# An antibody Fv against a clostridial UPF0033 protein

The surface this antibody covers is the exposed edge of a β-sheet, together with the end of a neighboring helix and the loop that joins them. It belongs to a UPF0033 domain-containing protein from Clostridia. All structures and changes in binding described here are computed, and none has been checked by experiment.

Target: MIWELISFGEICPLPLLKAIEKYKKMEKGDVLKIVVDHSCSLKNIQEYFLKLNCSVEIDEVLNGVWEIYIKK

Starting design: VH: EVQLVESGGGLVKPGGSLRLSCAASGFTFSDAEMNWVRQAPGKGLEWVGRIESKSSGSPTDYAAPVKGRFTISRDDSKNTLYLQMNSLKSEDTAVYYCTTIEEDEEEDVIYSYWGQGTLVTVSS VL: QSVLTQPPSVSGAPGQRVTISCTGSSSNSRRLGEVYWYQQLPGTAPKLIIYGIDKRASGVPDRFSASKSGPSASLAITGLQAEDEADYYCQSNQFKDNIGWVFGTGTKVTVL

Folding the sequences together gives this model.
């Protein structure tokens, strides 16, 4: 199942906190797609979920807009 | 102790078929994502495909060069992973490894386990 | 699609530092979210040495380290020793498009 979080115009740590709330509801094998437009959010989301040993994939879909994929 | 043991490799003619097995022990096989990786003699590592856990419904994914020709399956009652290879080509000649990544959440550590490999030779 | 490019070979004398790059070639729109590094000694199966981006696997000495910047990752070996002579592969897991595991092209490390 793919969960989605769109977080434009929000600065860290707000996008990460929202991602954690959705992550808690996910089951193993679910994917969370996070769309952010601030590089600080990209970094702190990546670091947080790598500490949980989640699979993480990142794509810059537009200049300054990133999609982050977390697999539980 | 975790063990992965591949078997079923051998010599086969182009267009032929072969079925590889990977016997697993020492971990909960049904919870594991299992992967096949191959390595042609003197060449690099190449991912072949995967099958996800039983609880995820065991979906499969394949690398483009083998899609439609290879089928990955699992028998969780026998702790065995399979690779059915059909329409074999000379470029399929390789050592085939089964591999998995296990997480020990208590120690916050990831372990990577690989079998010894089994050689498949596709030659006329 | 995605290819991870590594130099074919690097070399160093004992005690020196070598680095191995691993660069995504598909586009500047793709960044490495996690990177694995494997060591393969001659005639053996690969052995995981780095996971996440920079976490050493169990039993791996601290002279192995790794980092990532955008689409590029790097493995460093300091205090180079004869037993480090091996092939090294980076690997990413590209699950969002069901592409799967992508291995780098491989780098032979030679100890002079």
């Amino acid at each position: 199942m793919i969960w989605e979080l769109i977080s434009f115009g929000e600065i860290c740590p707000l996008p990460l906190l929202k991602a954690i709330e959705k992550y808690k509801k996910m089951e193993k094998g679910d994917v969370l797609k996070i769309v952010v437009d601030h590089s600080c959010s990209l970094k702190n989301i990546q670091e947080y979920f790598l500490k949980l040993n989640c699979s993480v994939e990142i794509d810059e879909v537009l200049n300054g807009v990133w999609e982050i994929y977390i697999k539980k | 102790e975790v063990q992965l043991v591949e078997s079923g490799g051998g010599l086969v003619k182009p267009g032929g078929s072969l079925r590889l097995s990977c016997a697993a022990s020492g971990f909960t096989f049904s919870d594991a994502e299992m992967n096949w990786v191959r390595q042609a003699p003197g060449k690099g590592l190449e991912w072949v495909g995967r099958i996800e856990s039983k609880s995820s419904g065991s979906p499969t994914d394949y690398a483009a060069p083998v899609k439609g020709r290879f089928t990955i399956s699992r028998d969780d009652s026998k702790n065995t992973l399979y690779l059915q290879m059909n329409s074999l080509k000379s470029e399929d000649t390789a050592v085939y490894y089964c591999t998995t990544i296990e997480e020990d959440e208590e120690e916050d550590v990831i372990y990577s386990y690989w079998g010894q490999g089994t050689l498949v030779t596709v030659s006329s | 699609q995605s290819v991870l490019t590594q130099p074919p070979s690097v070399s160093g004398a004992p005690g020196q530092r070598v680095t191995i790059s691993c660069t995504g070639s598909s586009s500047n729109s793709r960044r490495l979210g996690e990177v694995y590094w494997y060591q393969q000694l001659p005639g053996t199966a690969p052995k995981l040495i780095i996971y996440g981006i920079d976490k050493r696997a169990s039993g791996v000495p601290d002279r192995f380290s790794a980092s990532k910047s955008g689409p590029s990752a790097s493995l460093a070996i300091t205090g180079l020793q004869a037993e480090d002579e091996a092939d090294y592969y980076c690997q990413s897991n590209q699950f969002k498009d069901n592409i799967g595991w992508v291995f780098g092209t491989g780098t032979k490390v030679t100890v002079l």

Antibody residues carry H: for the heavy chain or L: for the light chain and are numbered sequentially along each. Target residues have no prefix. The starting design is the first lead.

## E to L at position H:52

H:E52, in CDR-H2, forms a salt bridge with K71. With leucine there, the design is predicted to bind more weakly. No reliable pose emerges, but leucine cannot pair with a lysine's charge, a likely cost.

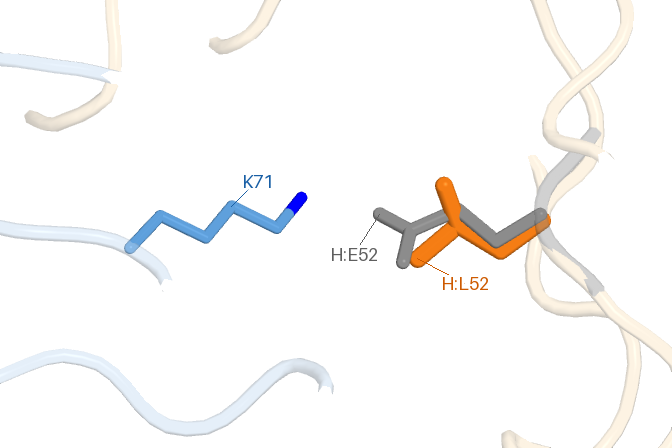
H:E52L beside K71, overlaid on the earlier pose, with the old side chain gray, the new orange and target residues blue. Each close-up shows one of several predicted models, with close polar atoms joined by dashes; some don't hold up in repeat predictions, and the text doesn't count them.

## Q to R at position L:94

Arginine replaces a CDR-L3 glutamine that only grazes E57. Computed binding goes down. The pose is uncertain, leaving it unclear why a positive charge beside an acid does not help here.

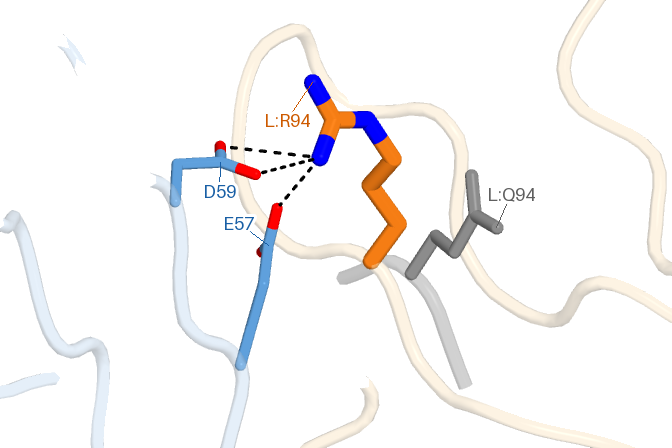
L:Q94R with E57 and D59.

## L to I at position L:32 and F to T at position L:95

L:L32 brushes Q46 and I58. L:F95 lies across V31, S55 to E57 and Y69 to K71, its backbone hydrogen-bonded to E57. The isoleucine and threonine design is predicted to bind more weakly and has no dependable pose. Threonine may be too small for this patch, though either substitution could be responsible.

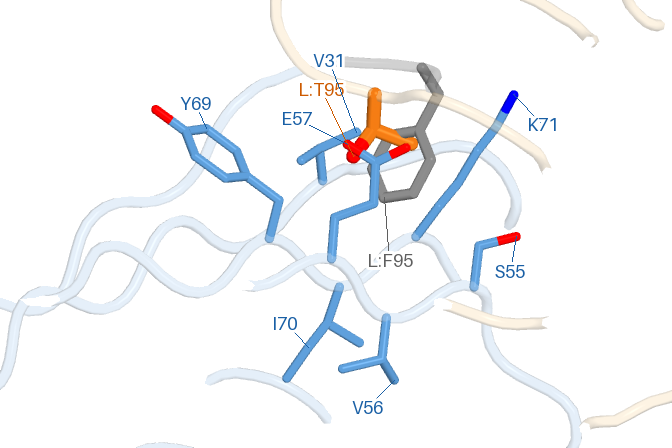
L:F95T with V31, S55 to E57 and Y69 to K71.

## S to T at position L:29

L:S29, in CDR-L1, makes a backbone-to-backbone hydrogen bond with E60. Threonine leaves computed binding about the same, and the lead stays. Such a bond needs no particular side chain, although the new pose is too uncertain to show that it survives.

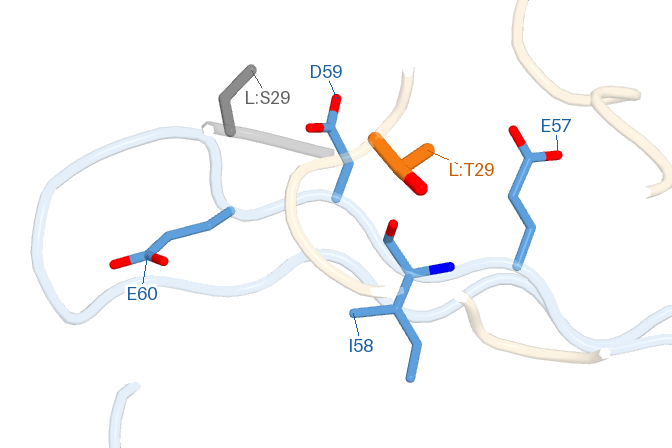
L:S29T overlaid on the earlier pose, near E57 to E60.

## E to I at position L:34

L:E34 rests against S55 and hydrogen-bonds to the V56 backbone through both main chain and side chain. Isoleucine lowers computed binding. The model gives no firm pose, but a branched hydrocarbon plausibly suits the polar strand edge poorly.

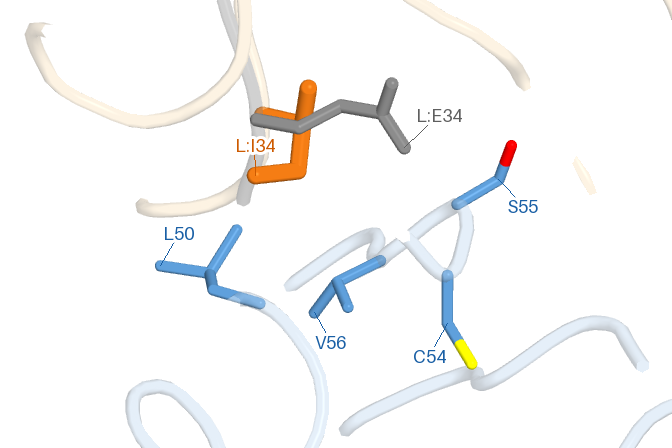
L:E34I with L50, C54, S55 and V56.

## Y to W at position L:51

The framework residue L:Y51 just reaches N53. With tryptophan, the antibody is predicted to bind more weakly. It cannot be placed with confidence, and so faint an original contact explains little.

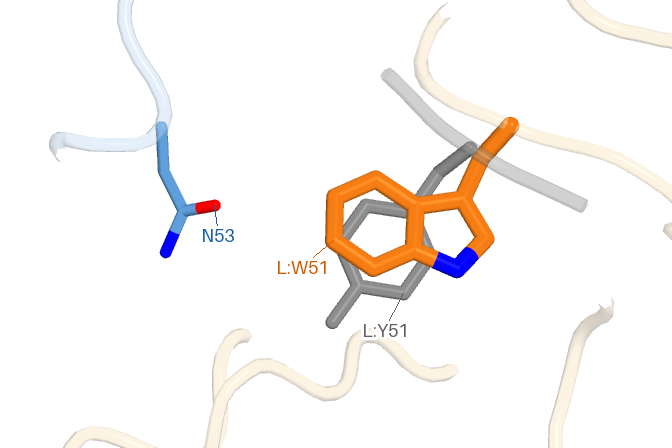
L:Y51W with N53.

## N to R at position L:28 and I to N at position L:53

L:N28 skims E60, while L:I53 in CDR-L2 packs against the helix residue L50. With arginine and asparagine in their places, computed binding goes down. The pose is unresolved; losing hydrophobic contact with L50 is one possible cause.

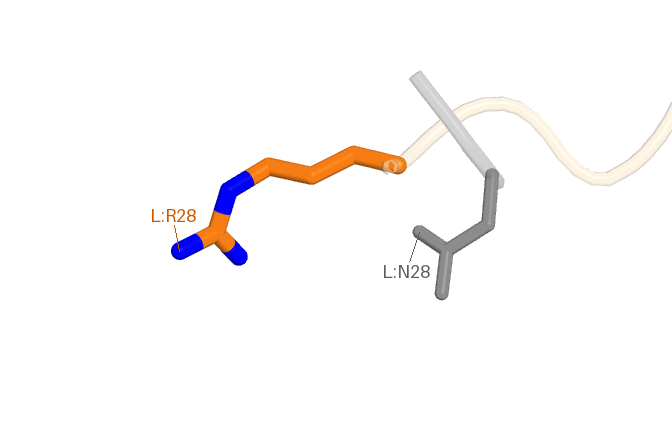
L:N28R overlaid on the earlier pose, with no target residue close enough to draw.

## D to N at position H:108 and E to S at position L:34

H:D108, in CDR-H3, hydrogen-bonds to N53, and L:E34 holds the strand edge at S55 and V56. The design with asparagine and serine is predicted to bind far more tightly and becomes the current lead.

H:N108 bonds to N53 and now also to the K51 backbone. L:S34 keeps the strand contacts and adds a bond to the C54 backbone. Elsewhere, H:E33 pairs with K71, H:S56 bonds to the K28 backbone and L:Y36 to S55, while H:E103 loses its grip on N53 and L:R31 its salt bridge with E60. Both substitutions exchange an acid for a neutral hydrogen-bond donor, which probably suits exposed backbone carbonyls. Their contributions cannot be separated.

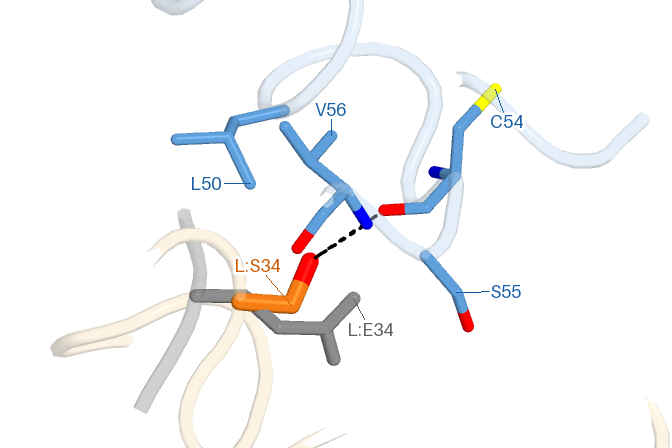
L:E34S with L50, C54, S55 and V56.

## Q to R at position L:94, in the current lead

L:Q94 now packs against E57. Substituting arginine raises computed binding, and this design takes the lead. L:R94 forms salt bridges with E57 and D59, and L:S29 gains a bond to the I58 backbone, while L:K96 loses its backbone bond to E57. Since the same substitution lowers computed binding in the starting design, the charge pairing seems to depend on how the surrounding interface is seated.

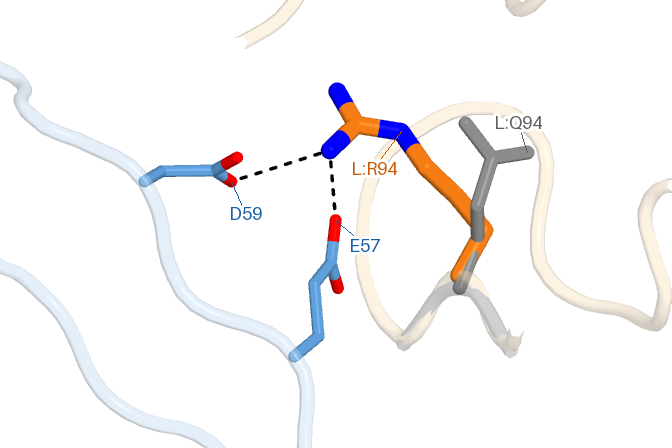
L:Q94R with E57 and D59.

## F to L at position L:95

Leucine replaces the ring that covers V31, S55, E57, Y69 and K71. The design is predicted to bind more weakly. L:L95 keeps most contacts and reaches I70 but leaves V31, which may account for the drop. L:K96 regains its bond to E57, and L:S29 loses its bond to I58.

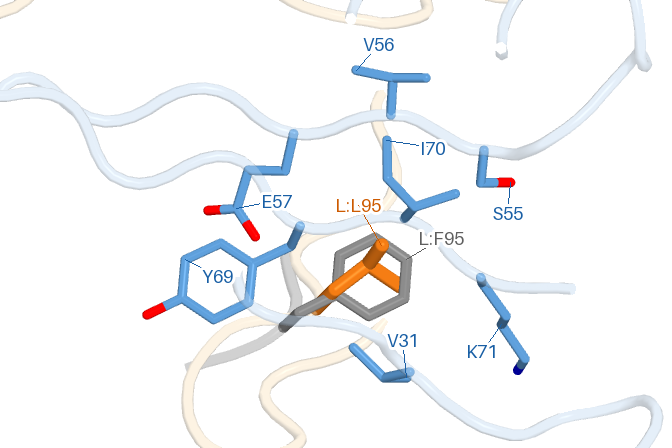
L:F95L with V31, S55 to E57 and Y69 to K71.

## S to F at position L:29 and F to P at position L:95

L:S29 bonds to the I58 backbone, and L:F95 covers the sheet while its backbone bonds to E57. With phenylalanine at L:29 and proline at L:95, computed binding falls sharply. No trustworthy pose remains. The first substitution removes a hydroxyl and the second removes a ring and a backbone NH, so either could disrupt the fit.

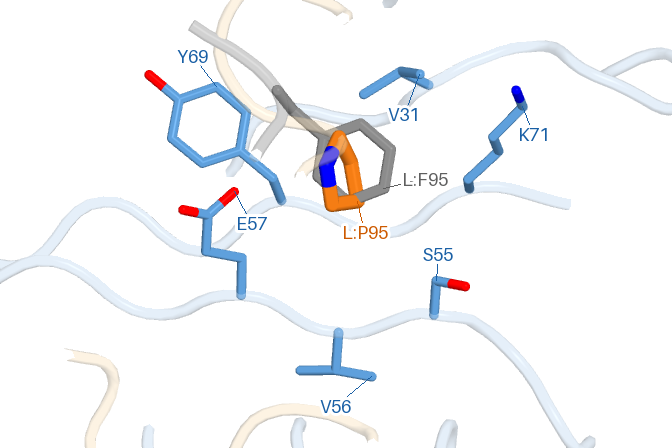
L:F95P with V31, S55 to E57, Y69 and K71.

## R to N at position H:50 and S to A at position L:34

H:R50 sits near the like charge of K71, and L:S34 bonds to the backbone of C54 and V56. Asparagine and alanine together give weaker predicted binding. H:N50 hardly meets K71. L:A34 keeps the main-chain bond and packs on V56 but lacks the hydroxyl's bonds. The L:S29 bond to I58 and the L:R94 bridge to D59 also disappear. These losses may outweigh any relief of repulsion.

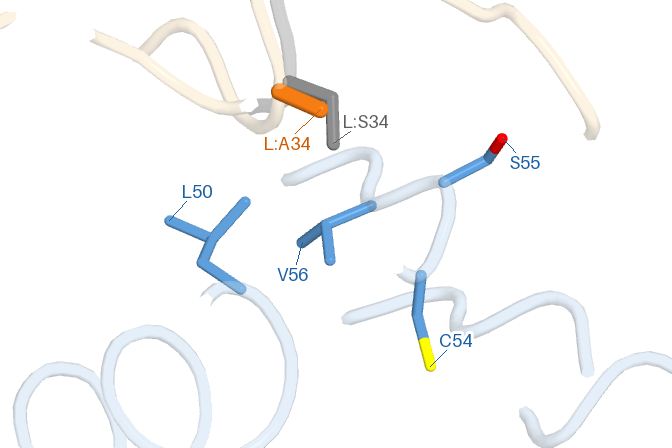
L:S34A with L50, C54, S55 and V56.

## V to F at position H:109 and Y to I at position L:51

Both original residues lie in glancing contact with N53. Computed binding goes down with phenylalanine at H:109 and isoleucine at L:51. Neither keeps a steady hold on the target, and the contacts offer no clear explanation.

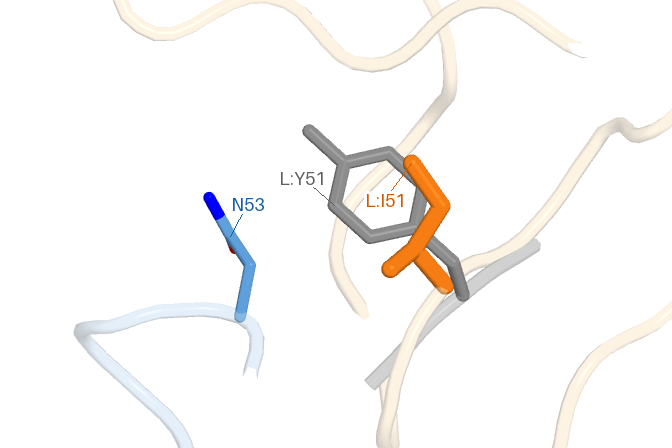
L:Y51I with N53.

## E to D at position H:103 and Y to L at position L:36

H:E103 grazes L52 and N53, and L:Y36 hydrogen-bonds to S55. With aspartate and leucine, predicted binding is essentially unchanged, and the lead stands. H:D103 remains peripheral, L:L36 makes no lasting contact, and L:S34 stops packing on S55. The tyrosine's bond therefore appears dispensable.

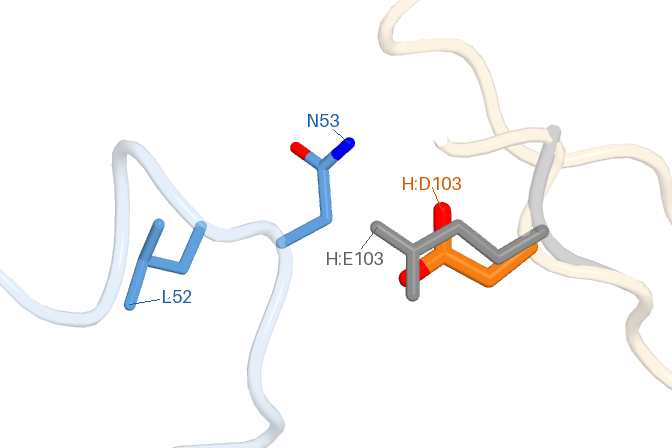
H:E103D with L52 and N53.

## R to D at position H:50 and I to H at position H:110

H:R50 lies near K71, and H:I110 packs against N53. The aspartate and histidine design is predicted to bind much more weakly, with no credible pose. An acid might attract K71, but it could also repel H:E33 and H:E52. Histidine may equally upset the packing at N53.

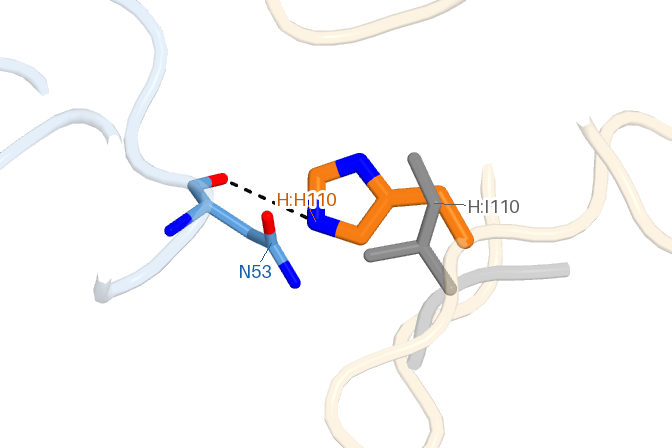
H:I110H with N53.

## F to L at position L:95 and G to S at position L:100

L:F95 covers the sheet patch that includes V31, whereas L:G100 has no steady target contact. With leucine and serine, the design is predicted to bind more tightly and becomes the lead.

L:L95 packs on S55 to E57 and Y69 to K71. L:S100 stays off the target, but L:I99 now packs on V31 and K71. L:K96 regains its bond to E57, while the L:S34 bond to C54 and the L:Y36 bond to S55 are lost. Leucine alone lowers computed binding in the same background, so serine makes the difference, perhaps by shaping CDR-L3 so that L:I99 covers what leucine leaves bare. Serine alone is untested.

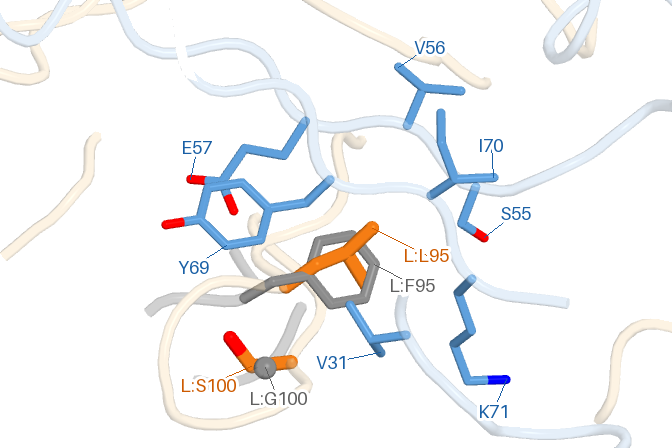
L:F95L and L:G100S with V31, S55 to E57 and Y69 to K71.

## The resulting antibody

This last design is the best overall, carrying H:D108N, L:E34S, L:Q94R, L:F95L and L:G100S. Its interface is modelled with confidence, and it is predicted to bind far more tightly than the start.

Final design: VH: EVQLVESGGGLVKPGGSLRLSCAASGFTFSDAEMNWVRQAPGKGLEWVGRIESKSSGSPTDYAAPVKGRFTISRDDSKNTLYLQMNSLKSEDTAVYYCTTIEEDEEENVIYSYWGQGTLVTVSS VL: QSVLTQPPSVSGAPGQRVTISCTGSSSNSRRLGSVYWYQQLPGTAPKLIIYGIDKRASGVPDRFSASKSGPSASLAITGLQAEDEADYYCQSNRLKDNISWVFGTGTKVTVL

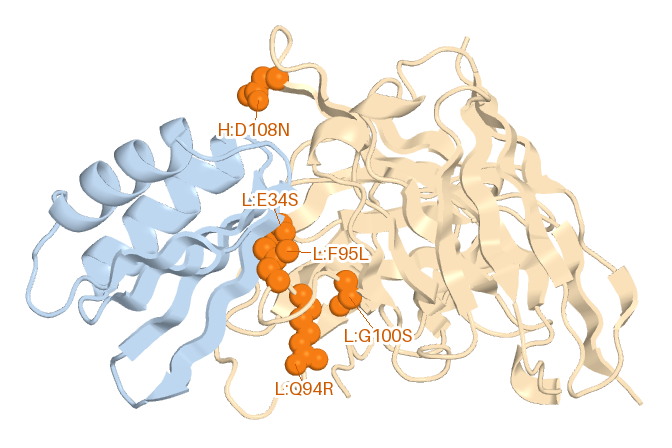
The final complex, with the target pale blue, the binder pale orange and the substituted side chains as orange spheres.

## What this target wants

The predictions favor neutral hydrogen-bond donors facing the backbone from K51 to V56: asparagine at H:108 and serine at L:34, introduced together. They favor hydrophobic cover over V31 and Y69 to K71, from phenylalanine at L:95 or from leucine assisted by L:I99 when L:100 is serine. K71 is best met by acids at H:33 and H:52. The acidic stretch from E57 to E60 suits arginine at L:94, though only once H:N108 and L:S34 are present.

The predictions argue against leucine at H:52, isoleucine at L:34 and tryptophan at L:51. With less certainty, because the substitutions come in pairs, they also discourage threonine or proline at L:95, alanine at L:34, and replacing H:R50, H:I110 or L:I53.